Nanobody substitutions against a Streptomyces HicB family protein

Target, a HicB family protein from Streptomyces: MITYKATAERRGPFWVVRVDGLPEGEQNTTQGLTWTEAHENARDLVSLVLGIDDDPAAYAVELLLAEASGRTTPTH

Starting nanobody, numbered sequentially along the chain: QVQLVESGGGLVQTGDSLRLSCAASGRLSGIFIWGWFRQAPGKERELVAAIGGIRGKTYYADFAKGRFTISRDNAKNMLYLRMSSLKPEDTAVYYCAALDSLGDSSDFESDYYWGQGTQVTVSS

Co-folded model of the target and the binder:
């Protein structure tokens, strides 16, 4: 099972999410008003871009908070 | 690099409808969230409605659901907000706003492109 890493940052009322590992030239950005919605939309983006079923057994998305220094860490 | 110009505000009565328009110009290719915010005197600017992402998903604040409709015309680069069943509590300056996917600021006001705003006043 492939896991796609994604980073989220707060931009006004939205979480803005960038998904890593999608083909060059494809859309890699989505959004949500909540963390849960942003994660769901990131999964949907992967499904749409790759043309695969939204099946939890097929792939996963790991959503991480973006850091100011450009590093993604799950610690505060 | 992106210019937004609102129009359609004015003085209306409780229960009236009004349509706001936003014309966008400049380099639009990076804009992925496009929407409306409002600010009443003494209050913080708040989201009203937005369209965003590859699917063009719409977002509405709770106070807007069932009364307001956001739409866009890609051929004309126009964004619309149709407001119905207006109440005095909807009195505010309404701003068109857009977020570029290439933004590099953490500050909300500098992170979005903003229009100058259009006043909506709803009398009782």
């Amino acid at each position: 099972m492939i896991t796609y890493k994604a980073t989220a940052e707060r931009r006004g009322p939205f979480w803005v999410v960038r998904v890593d590992g999608l083909p060059e030239g494809e859309q890699n950005t989505t959004q949500g008003l909540t963390w849960t919605e942003a994660h769901e939309n990131a999964r949907d983006l992967v499904s749409l871009v790759l043309g695969i079923d939204d099946d939890p057994a097929a792939y996963a998305v790991e959503l991480l908070l973006a850091e100011a220094s450009g590093r993604t860490t799950p610690t505060h | 690099q992106v210019q937004l110009v609102e129009s359609g505000g004015g003085l209306v009565q409780t229960g009236d409808s009004l349509r706001l328009s936003c014309a966008a110009s400049g380099r639009l290719s990076g804009i992925f969230i496009w929407g409306w915010f409002r600010q009443a005197p003494g209050k913080e600017r708040e989201l009203v409605a937005a369209i965003g992402g590859i699917r063009g998903k719409t977002y509405y604040a709770d106070f807007a659901k069932g009364r307001f409709t956001i739409s866009r015309d890609n051929a004309k680069n126009m964004l619309y907000l149709r407001m119905s069943s207006l109440k005095p509590e909807d009195t505010a300056v309404y701003y068109c706003a857009a977020l570029d996917s290439l933004g590099d600021s953490s500050d909300f006001e500098s992170d979005y492109y903003w229009g100058q705003g259009t006043q909506v006043t709803v009398s009782s």

All structures and binding outcomes here were computed, and none was measured.

1. The first design made three substitutions in the binder's CDR3: Gly103Ser, Asp104Ser and Phe108Trp. Gly103 had a backbone hydrogen bond to target Arg11, Asp104 grazed that arginine, and Phe108 lay against target Gly12 and Pro13. For this variant, the interface was predicted to bind better, and it became the incumbent. Ser103 kept the backbone bond and Ser104 stayed peripheral, while Trp108 covered Arg11 as well as Gly12 and Pro13. The broader ring may have helped, though it was not tested alone.

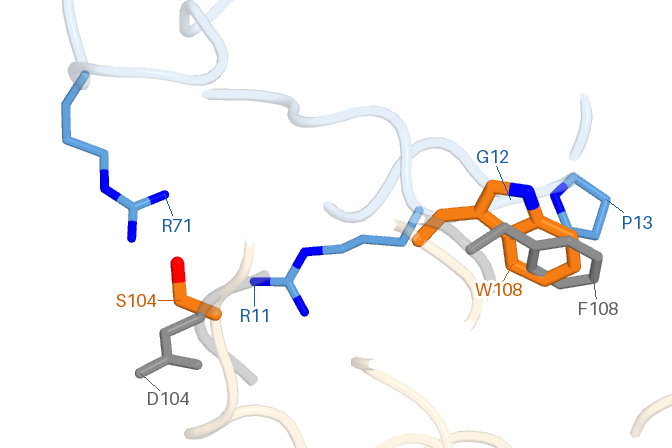
Phe108Trp and Asp104Ser, with old side chains in gray, new ones in orange, and target Arg11, Gly12, Pro13 and Arg71 in blue. Each close-up shows one of several predicted models, with close polar atoms joined by dashes; only those that persist from model to model count as bonds in the text.

2. Phe32Thr, Gly52Asn and Ser104Tyr came next. Binder Phe32 had rested on target Val16 and Thr29, while Gly52 only brushed target Gln31 and Ser104 sat at the margin. Relative to the incumbent, the substitutions weakened the predicted association. Asn52 hydrogen-bonded to target Thr30, but Thr32 and Tyr104 made only glancing contacts, and binder Tyr59 lost its bond to Gln31. Contacts gained elsewhere apparently did not repay such losses, including the aromatic cover on the target's strands.

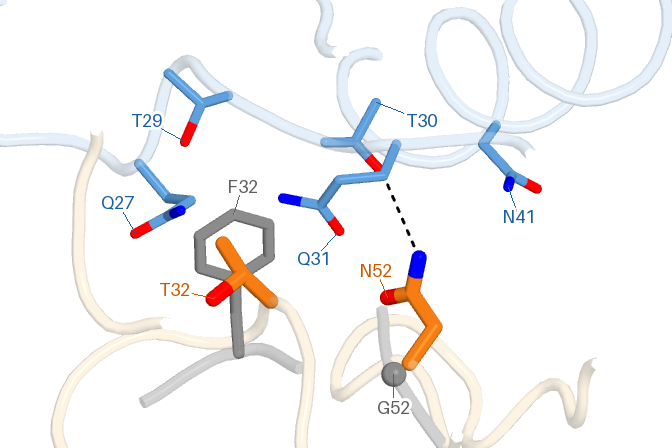
Phe32Thr and Gly52Asn near target Thr29, Thr30 and Gln31, with the old binder laid onto the new pose.

3. Gly53Phe, Lys57Glu and Asp111Asn replaced a binder glycine near target Gln31 and two charged residues. Lys57 had bonded to target Asn41 and formed a salt bridge with target Asp44, and Asp111 had paired with target Arg11. The prediction for this set was worse binding. Glu57 hydrogen-bonded to Gln31, Asn111 hardly reached Arg11, and Phe53 found no lasting partner. Losing both salt bridges and bringing a carboxylate toward an acidic helix plausibly contributed.

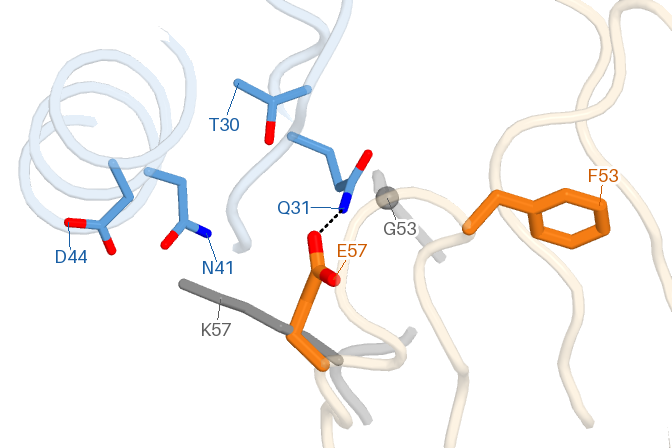
Lys57Glu and Gly53Phe with target Gln31, Asn41 and Asp44.

4. Ile54Val was paired with Leu102Arg. Binder Ile54 had leaned on target Gln27 and Leu48, whereas Leu102 had no stable contact. The variant's modelled interface bound about the same, so the incumbent stayed. Val54 kept both partners, and Arg102 merely skimmed target Thr73 and His76. The extra carbon of isoleucine seemed dispensable.

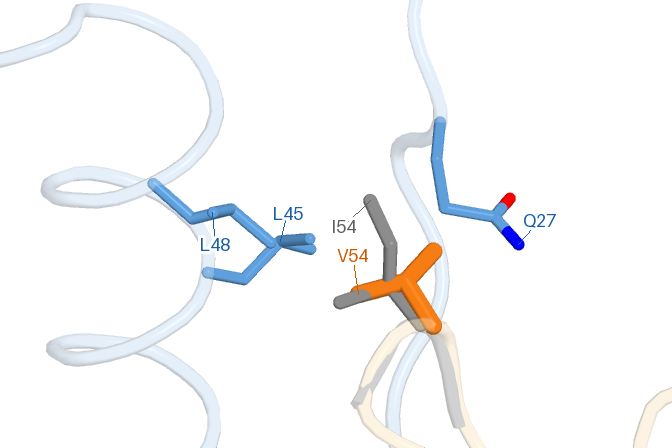
Ile54Val with target Gln27, Leu45 and Leu48.

5. Phe32Ile, Ile33Asp and Leu99Phe altered three hydrophobic binder residues. Phe32 had covered target Val16 and Thr29, Ile33 target Phe14 and Gln31, and Leu99 target Arg11. Compared with the incumbent, the computed association was much weaker. The binder shifted, with Phe99 taking over the patch that Ile32 had left. Asp33 hydrogen-bonded to Gln31, but neither it nor binder Tyr59 packed against Phe14. A charge beside that aromatic ring was probably unfavorable.

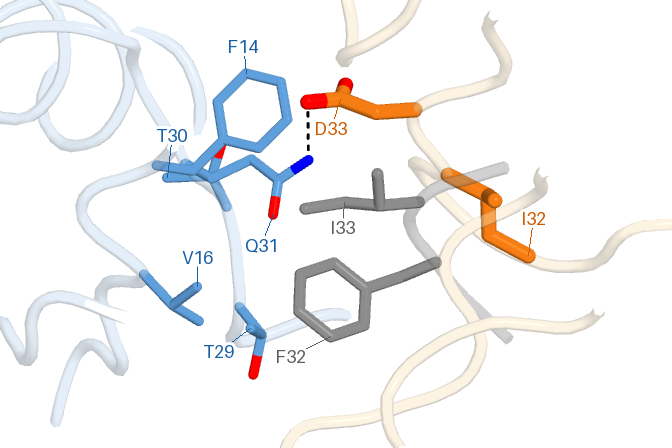
Phe32Ile and Ile33Asp with target Phe14, Val16, Thr29 and Gln31.

6. Ile33Leu and Gly53Ser changed the binder residue lying on target Phe14 and Gln31 and a glycine at the edge of Gln31. The predicted result was better binding, and this design became the incumbent. Leu33 kept the same partners, and Ser53 lightly touched target Gln27. Binder Ile54 moved from target Leu48 to Leu45, and binder Lys57 lost its salt bridge to target Asp44. Leucine may have fitted more comfortably, but the contacts offered no clear explanation.

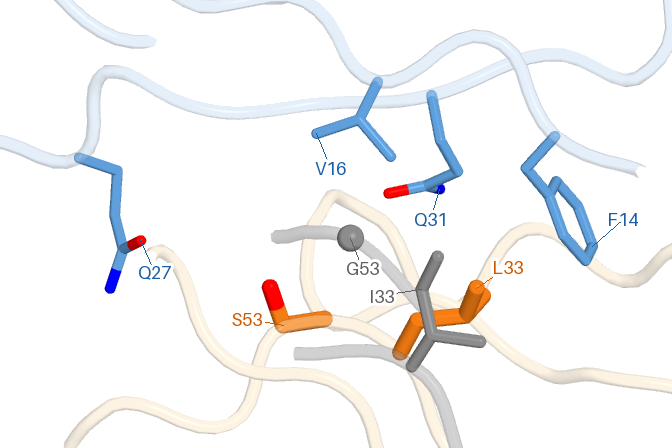
Ile33Leu and Gly53Ser with target Phe14, Val16, Gln27 and Gln31.

7. Ser103Arg, Ser104Thr and Asp107Pro all fell in CDR3. In the incumbent, Ser103 grazed target Arg11, Ser104 hydrogen-bonded to target Glu9, and Asp107 had no regular partner. For this variant, the interface was expected to bind much as before, and it was not kept. Arg103 and Thr104 made only faint contacts, and Pro107 none that lasted. The bond to Glu9 was lost, suggesting that it mattered little or was offset by binder Ser101 settling on target Thr29.

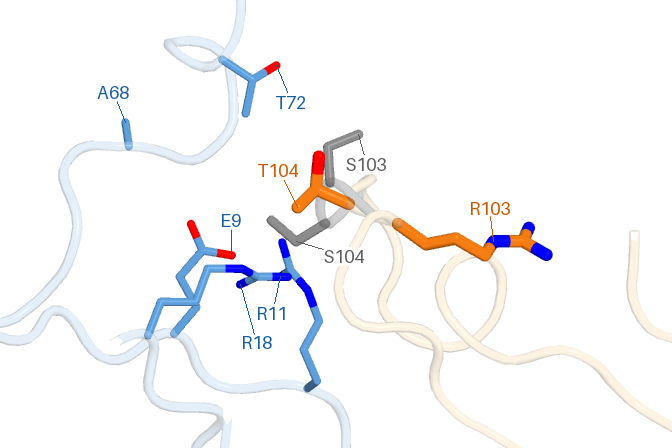
Ser104Thr and Ser103Arg with target Glu9, Arg11 and Arg18.

8. This design combined Leu33Val, Ala50Trp, Arg55Ile and Tyr59His. Binder Leu33, Ala50 and Tyr59 had all met target Phe14, with Tyr59 also hydrogen-bonding to target Gln31 and Asn41. Arg55 had formed a salt bridge with target Asp44. Relative to the incumbent, the set greatly weakened the predicted association. The binder could not be placed reliably, so its new contacts were unknown. Crowding by tryptophan and the loss of polar anchors were both possible causes.

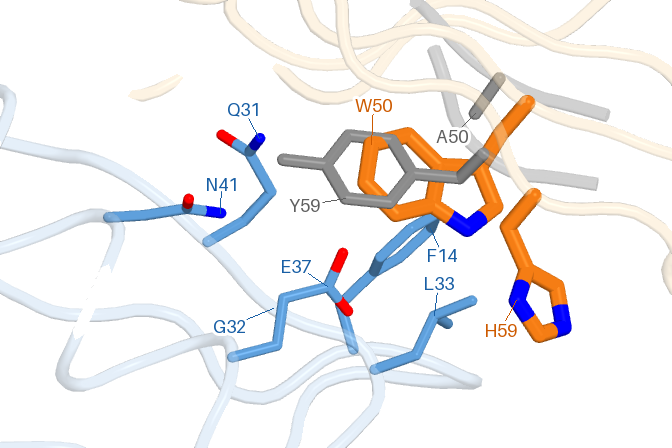
Tyr59His and Ala50Trp with target Phe14, Gln31, Leu33, Glu37 and Asn41.

9. Phe32Tyr, Leu33Asn, Ser104Thr and Trp108Phe were made together. The binder's CDR1 pair had covered target Phe14, Val16, Thr29 and Gln31, Ser104 had bonded to target Glu9, and Trp108 had spanned target Arg11 to Pro13. The computed verdict was far worse binding. No dependable pose emerged. A polar residue at 33 and a smaller ring at 108 may have eroded two packing sites at once.

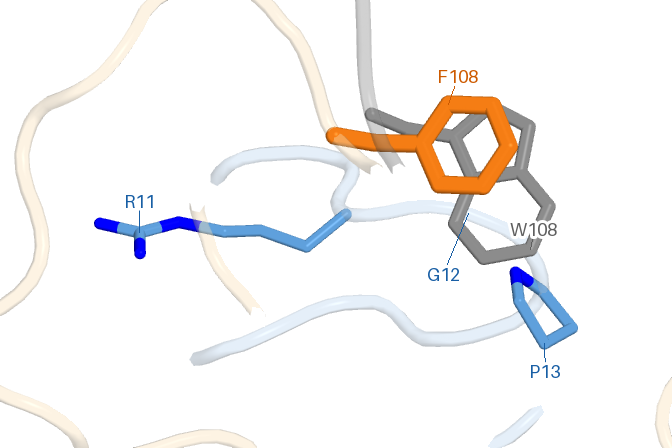
Trp108Phe with target Arg11, Gly12 and Pro13, the variant laid onto the earlier design's pose.

10. Arg55Tyr came with Asp100Tyr, Ser103Gly and Ser104Lys. Binder Arg55 had paired with target Asp44 and rested on target Leu48, Asp100 and Ser103 had brushed target Arg11, and Ser104 had bonded to target Glu9. This variant's interface was predicted to bind far worse. Tyr55 lay on target Leu45 and Leu48, and the three new CDR3 residues only skimmed Arg11. Binder Lys57 took up the salt bridge to Asp44, apparently without making up for the lost arginine or the other changes.

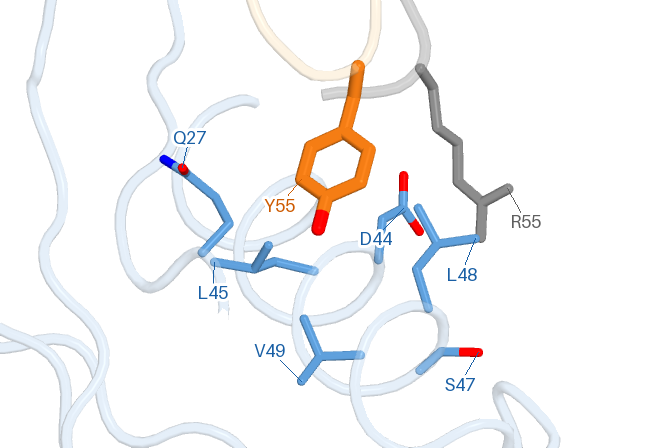
Arg55Tyr with target Asp44, Leu45 and Leu48.

11. Phe32Tyr and Leu33Phe enlarged two CDR1 side chains, the first lying on target Val16 and Thr29 and the second on target Phe14 and Gln31. Against the incumbent, the pair sharply weakened the modelled association. Tyr32 kept its partners, but Phe33 held only Phe14, and binder Leu99 and Asp111 stopped packing against target Arg11 as binder Leu102 moved in. The site may have had little room for added bulk, though these changes only partly explained so large a drop.

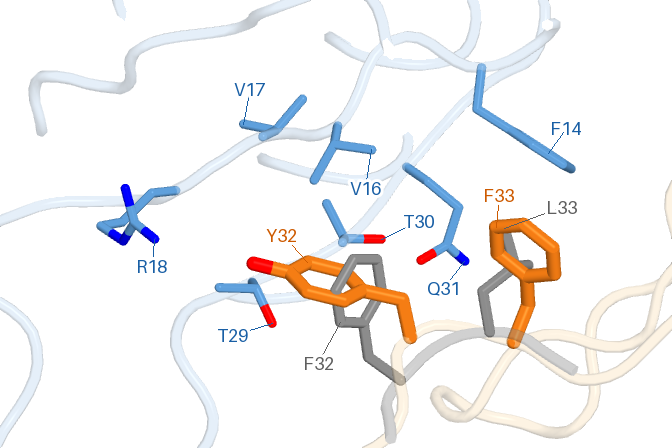
Phe32Tyr and Leu33Phe with target Phe14, Val16, Thr29 and Gln31.

12. Leu33Met, Ile54Arg and Tyr59Thr followed. Binder Leu33 had touched target Phe14 and Gln31, Ile54 had touched target Gln27 and Leu45, and Tyr59 had reached across target Phe14, Gln31, Leu33, Glu37 and Asn41. The prediction was far worse binding. The binder's position was too uncertain to assign contacts. Threonine was probably too short to do the tyrosine's work, although either accompanying substitution could also have hurt.

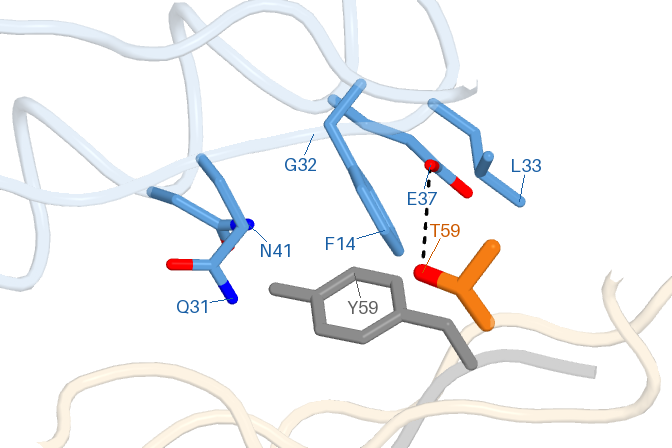
Tyr59Thr with target Phe14, Gln31, Leu33, Glu37 and Asn41.

13. This design carried Ile54Phe, Arg55Ile, Ser103Ile and Trp108Phe. Binder Ile54 and Arg55 had engaged the target helix at Asp44, Leu45 and Leu48, Ser103 had grazed target Arg11, and Trp108 had covered target Arg11 to Pro13. For this variant, the computed interface bound far worse. Phe54 added target Leu48 and Val49, and Ile103 made a backbone bond to Arg11. However, Ile55 left the Asp44 salt bridge to binder Lys57, and Phe108 retained only target Gly12. Those losses likely outweighed the extra hydrophobic contact.

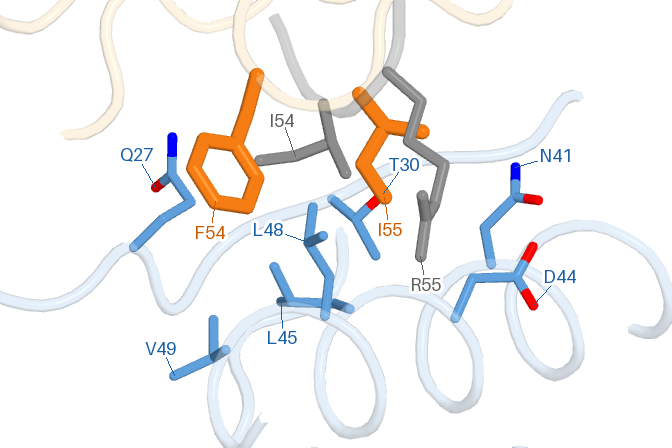
Ile54Phe and Arg55Ile with target Gln27, Asp44, Leu45, Leu48 and Val49.

14. Gly52Ser and Ser104Arg replaced a binder glycine close to target Gln31 and the serine bonded to target Glu9. Relative to the incumbent, they weakened the expected association. Arg104 found no stable partner. Ser52 hydrogen-bonded to Gln31, while binder Tyr59 lost its bond to that residue's backbone. As in design 2, a side chain at 52 may have gained its own hydrogen bond at the tyrosine's expense.

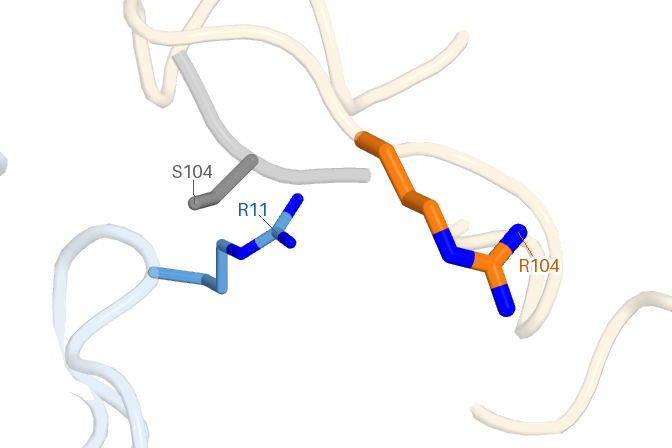
Ser104Arg with target Arg11, the old binder laid onto the new pose.

15. Arg55Ser and Asp111Ser removed two charges from the binder. Arg55 had engaged target Asp44 and Leu48, and Asp111 had lain against target Arg11. The modelled outcome was far worse binding. Ser111 still packed against Arg11 and added a hydrogen bond, whereas Ser55 lost steady contact with the target. The missing arginine was the likelier cause, even with binder Lys57 again pairing with Asp44.

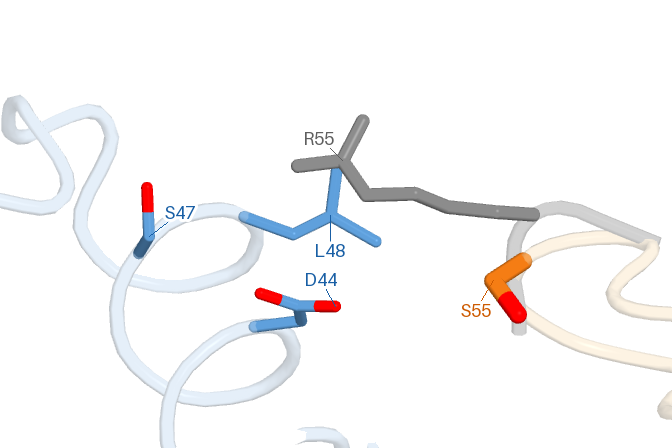
Arg55Ser with target Asp44, Ser47 and Leu48.

16. Ser53His and Leu102Trp introduced two rings into the binder. Ser53 had only brushed target Gln27, and Leu102 had no persistent contact. The variant's interface was predicted to bind worse. His53 remained at the fringe of Gln27 and Trp102 gained no partner, so the contacts did not account for the result.

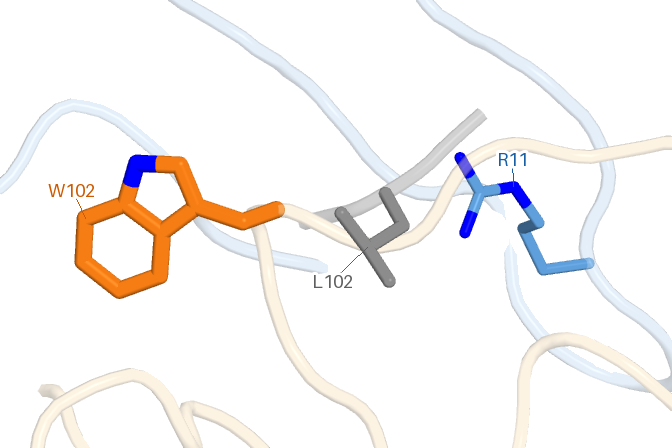
Leu102Trp with target Arg11.

17. Trp34Met, Ile54Val, Ser105Gly and Asp111Ser each made a binder residue smaller. Ile54 had rested on target Gln27 and Leu45 and Asp111 on target Arg11, while Trp34 and Ser105 had no lasting target contact. Relative to the incumbent, the set strengthened the predicted association, and all four were carried forward. Val54 and Ser111 kept the same partners, and Met34 and Gly105 gained none. The contacts left the gain unexplained, though a subtle change in loop shape was possible.

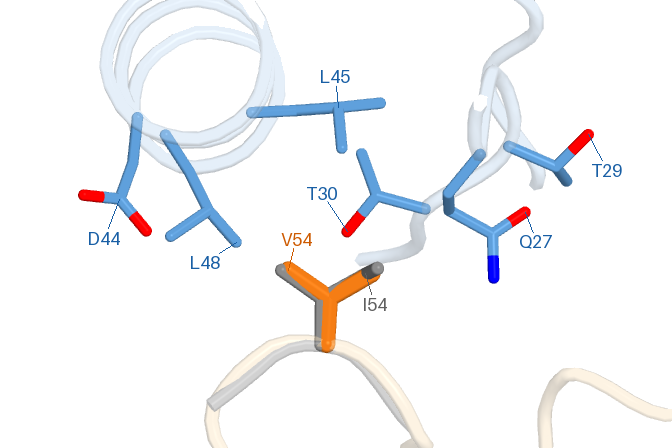
Ile54Val with target Gln27, Leu45 and Leu48.

18. Tyr59Leu was combined with Ser103Leu and Ser111Arg. Binder Tyr59 had packed among target Phe14, Gln31, Leu33 and Glu37 and bonded to Gln31 and Asn41, while Ser103 and Ser111 had both engaged target Arg11. The computed result was far worse binding. No trustworthy pose was obtained. Leucine lacked the tyrosine's ring and hydroxyl, and Arg111 may have repelled Arg11, but the effects could not be separated.

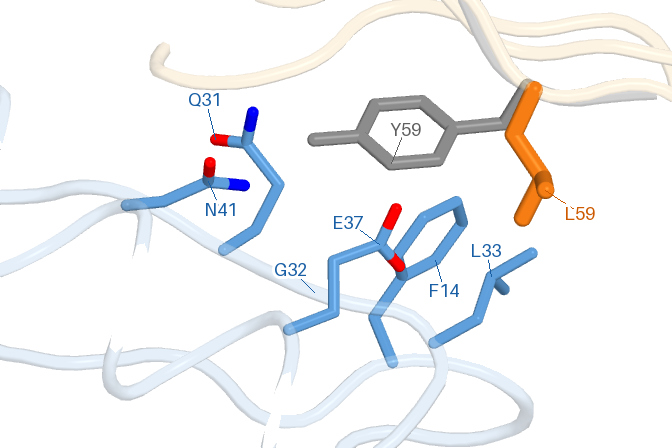
Tyr59Leu with target Phe14, Gln31, Glu37 and Asn41, the variant laid onto the earlier design's pose.

Design 17 was the best overall, with a confidently modelled interface and far better predicted binding than the start. It carried Gly103Ser, Asp104Ser and Phe108Trp from design 1, Ile33Leu and Gly53Ser from design 6, and its own Trp34Met, Ile54Val, Ser105Gly and Asp111Ser.

Final sequence: QVQLVESGGGLVQTGDSLRLSCAASGRLSGIFLMGWFRQAPGKERELVAAIGSVRGKTYYADFAKGRFTISRDNAKNMLYLRMSSLKPEDTAVYYCAALDSLSSGSDWESSYYWGQGTQVTVSS

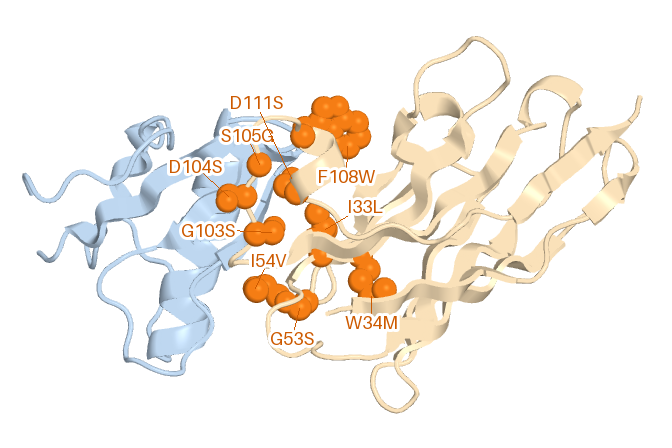
The final complex, with the target in pale blue, the binder in pale orange and side chains that differ from the start as orange spheres.

Because substitutions always came in groups, preferences at single positions remained inferences. On the target's strands, the predictions favored closely fitted hydrophobic residues: binder Phe32 over target Val16 and Thr29, and binder Leu33, Leu47 and Ala50 around target Phe14. They favored tyrosine at binder position 59, which combined ring packing with hydrogen bonds to target Gln31 and Asn41. At the helix, they favored binder Arg55 against target Asp44 and Leu48, Lys57 against target Asn41, and valine or isoleucine at 54. Every design that replaced Arg55 or Tyr59 was predicted to bind far worse.

The target's Arg11 to Pro13 turn was best served by a broad ring at binder position 108, supported by binder Phe37 and Leu47 on Pro13 and by binder Leu99, Ser103, Ser111 and Tyr112 around Arg11. The predictions went against binders with a polar or aromatic residue at 33, a side chain at 52, a ring at 53 or an acid at 57, and against those that traded the established anchors for new contacts nearby.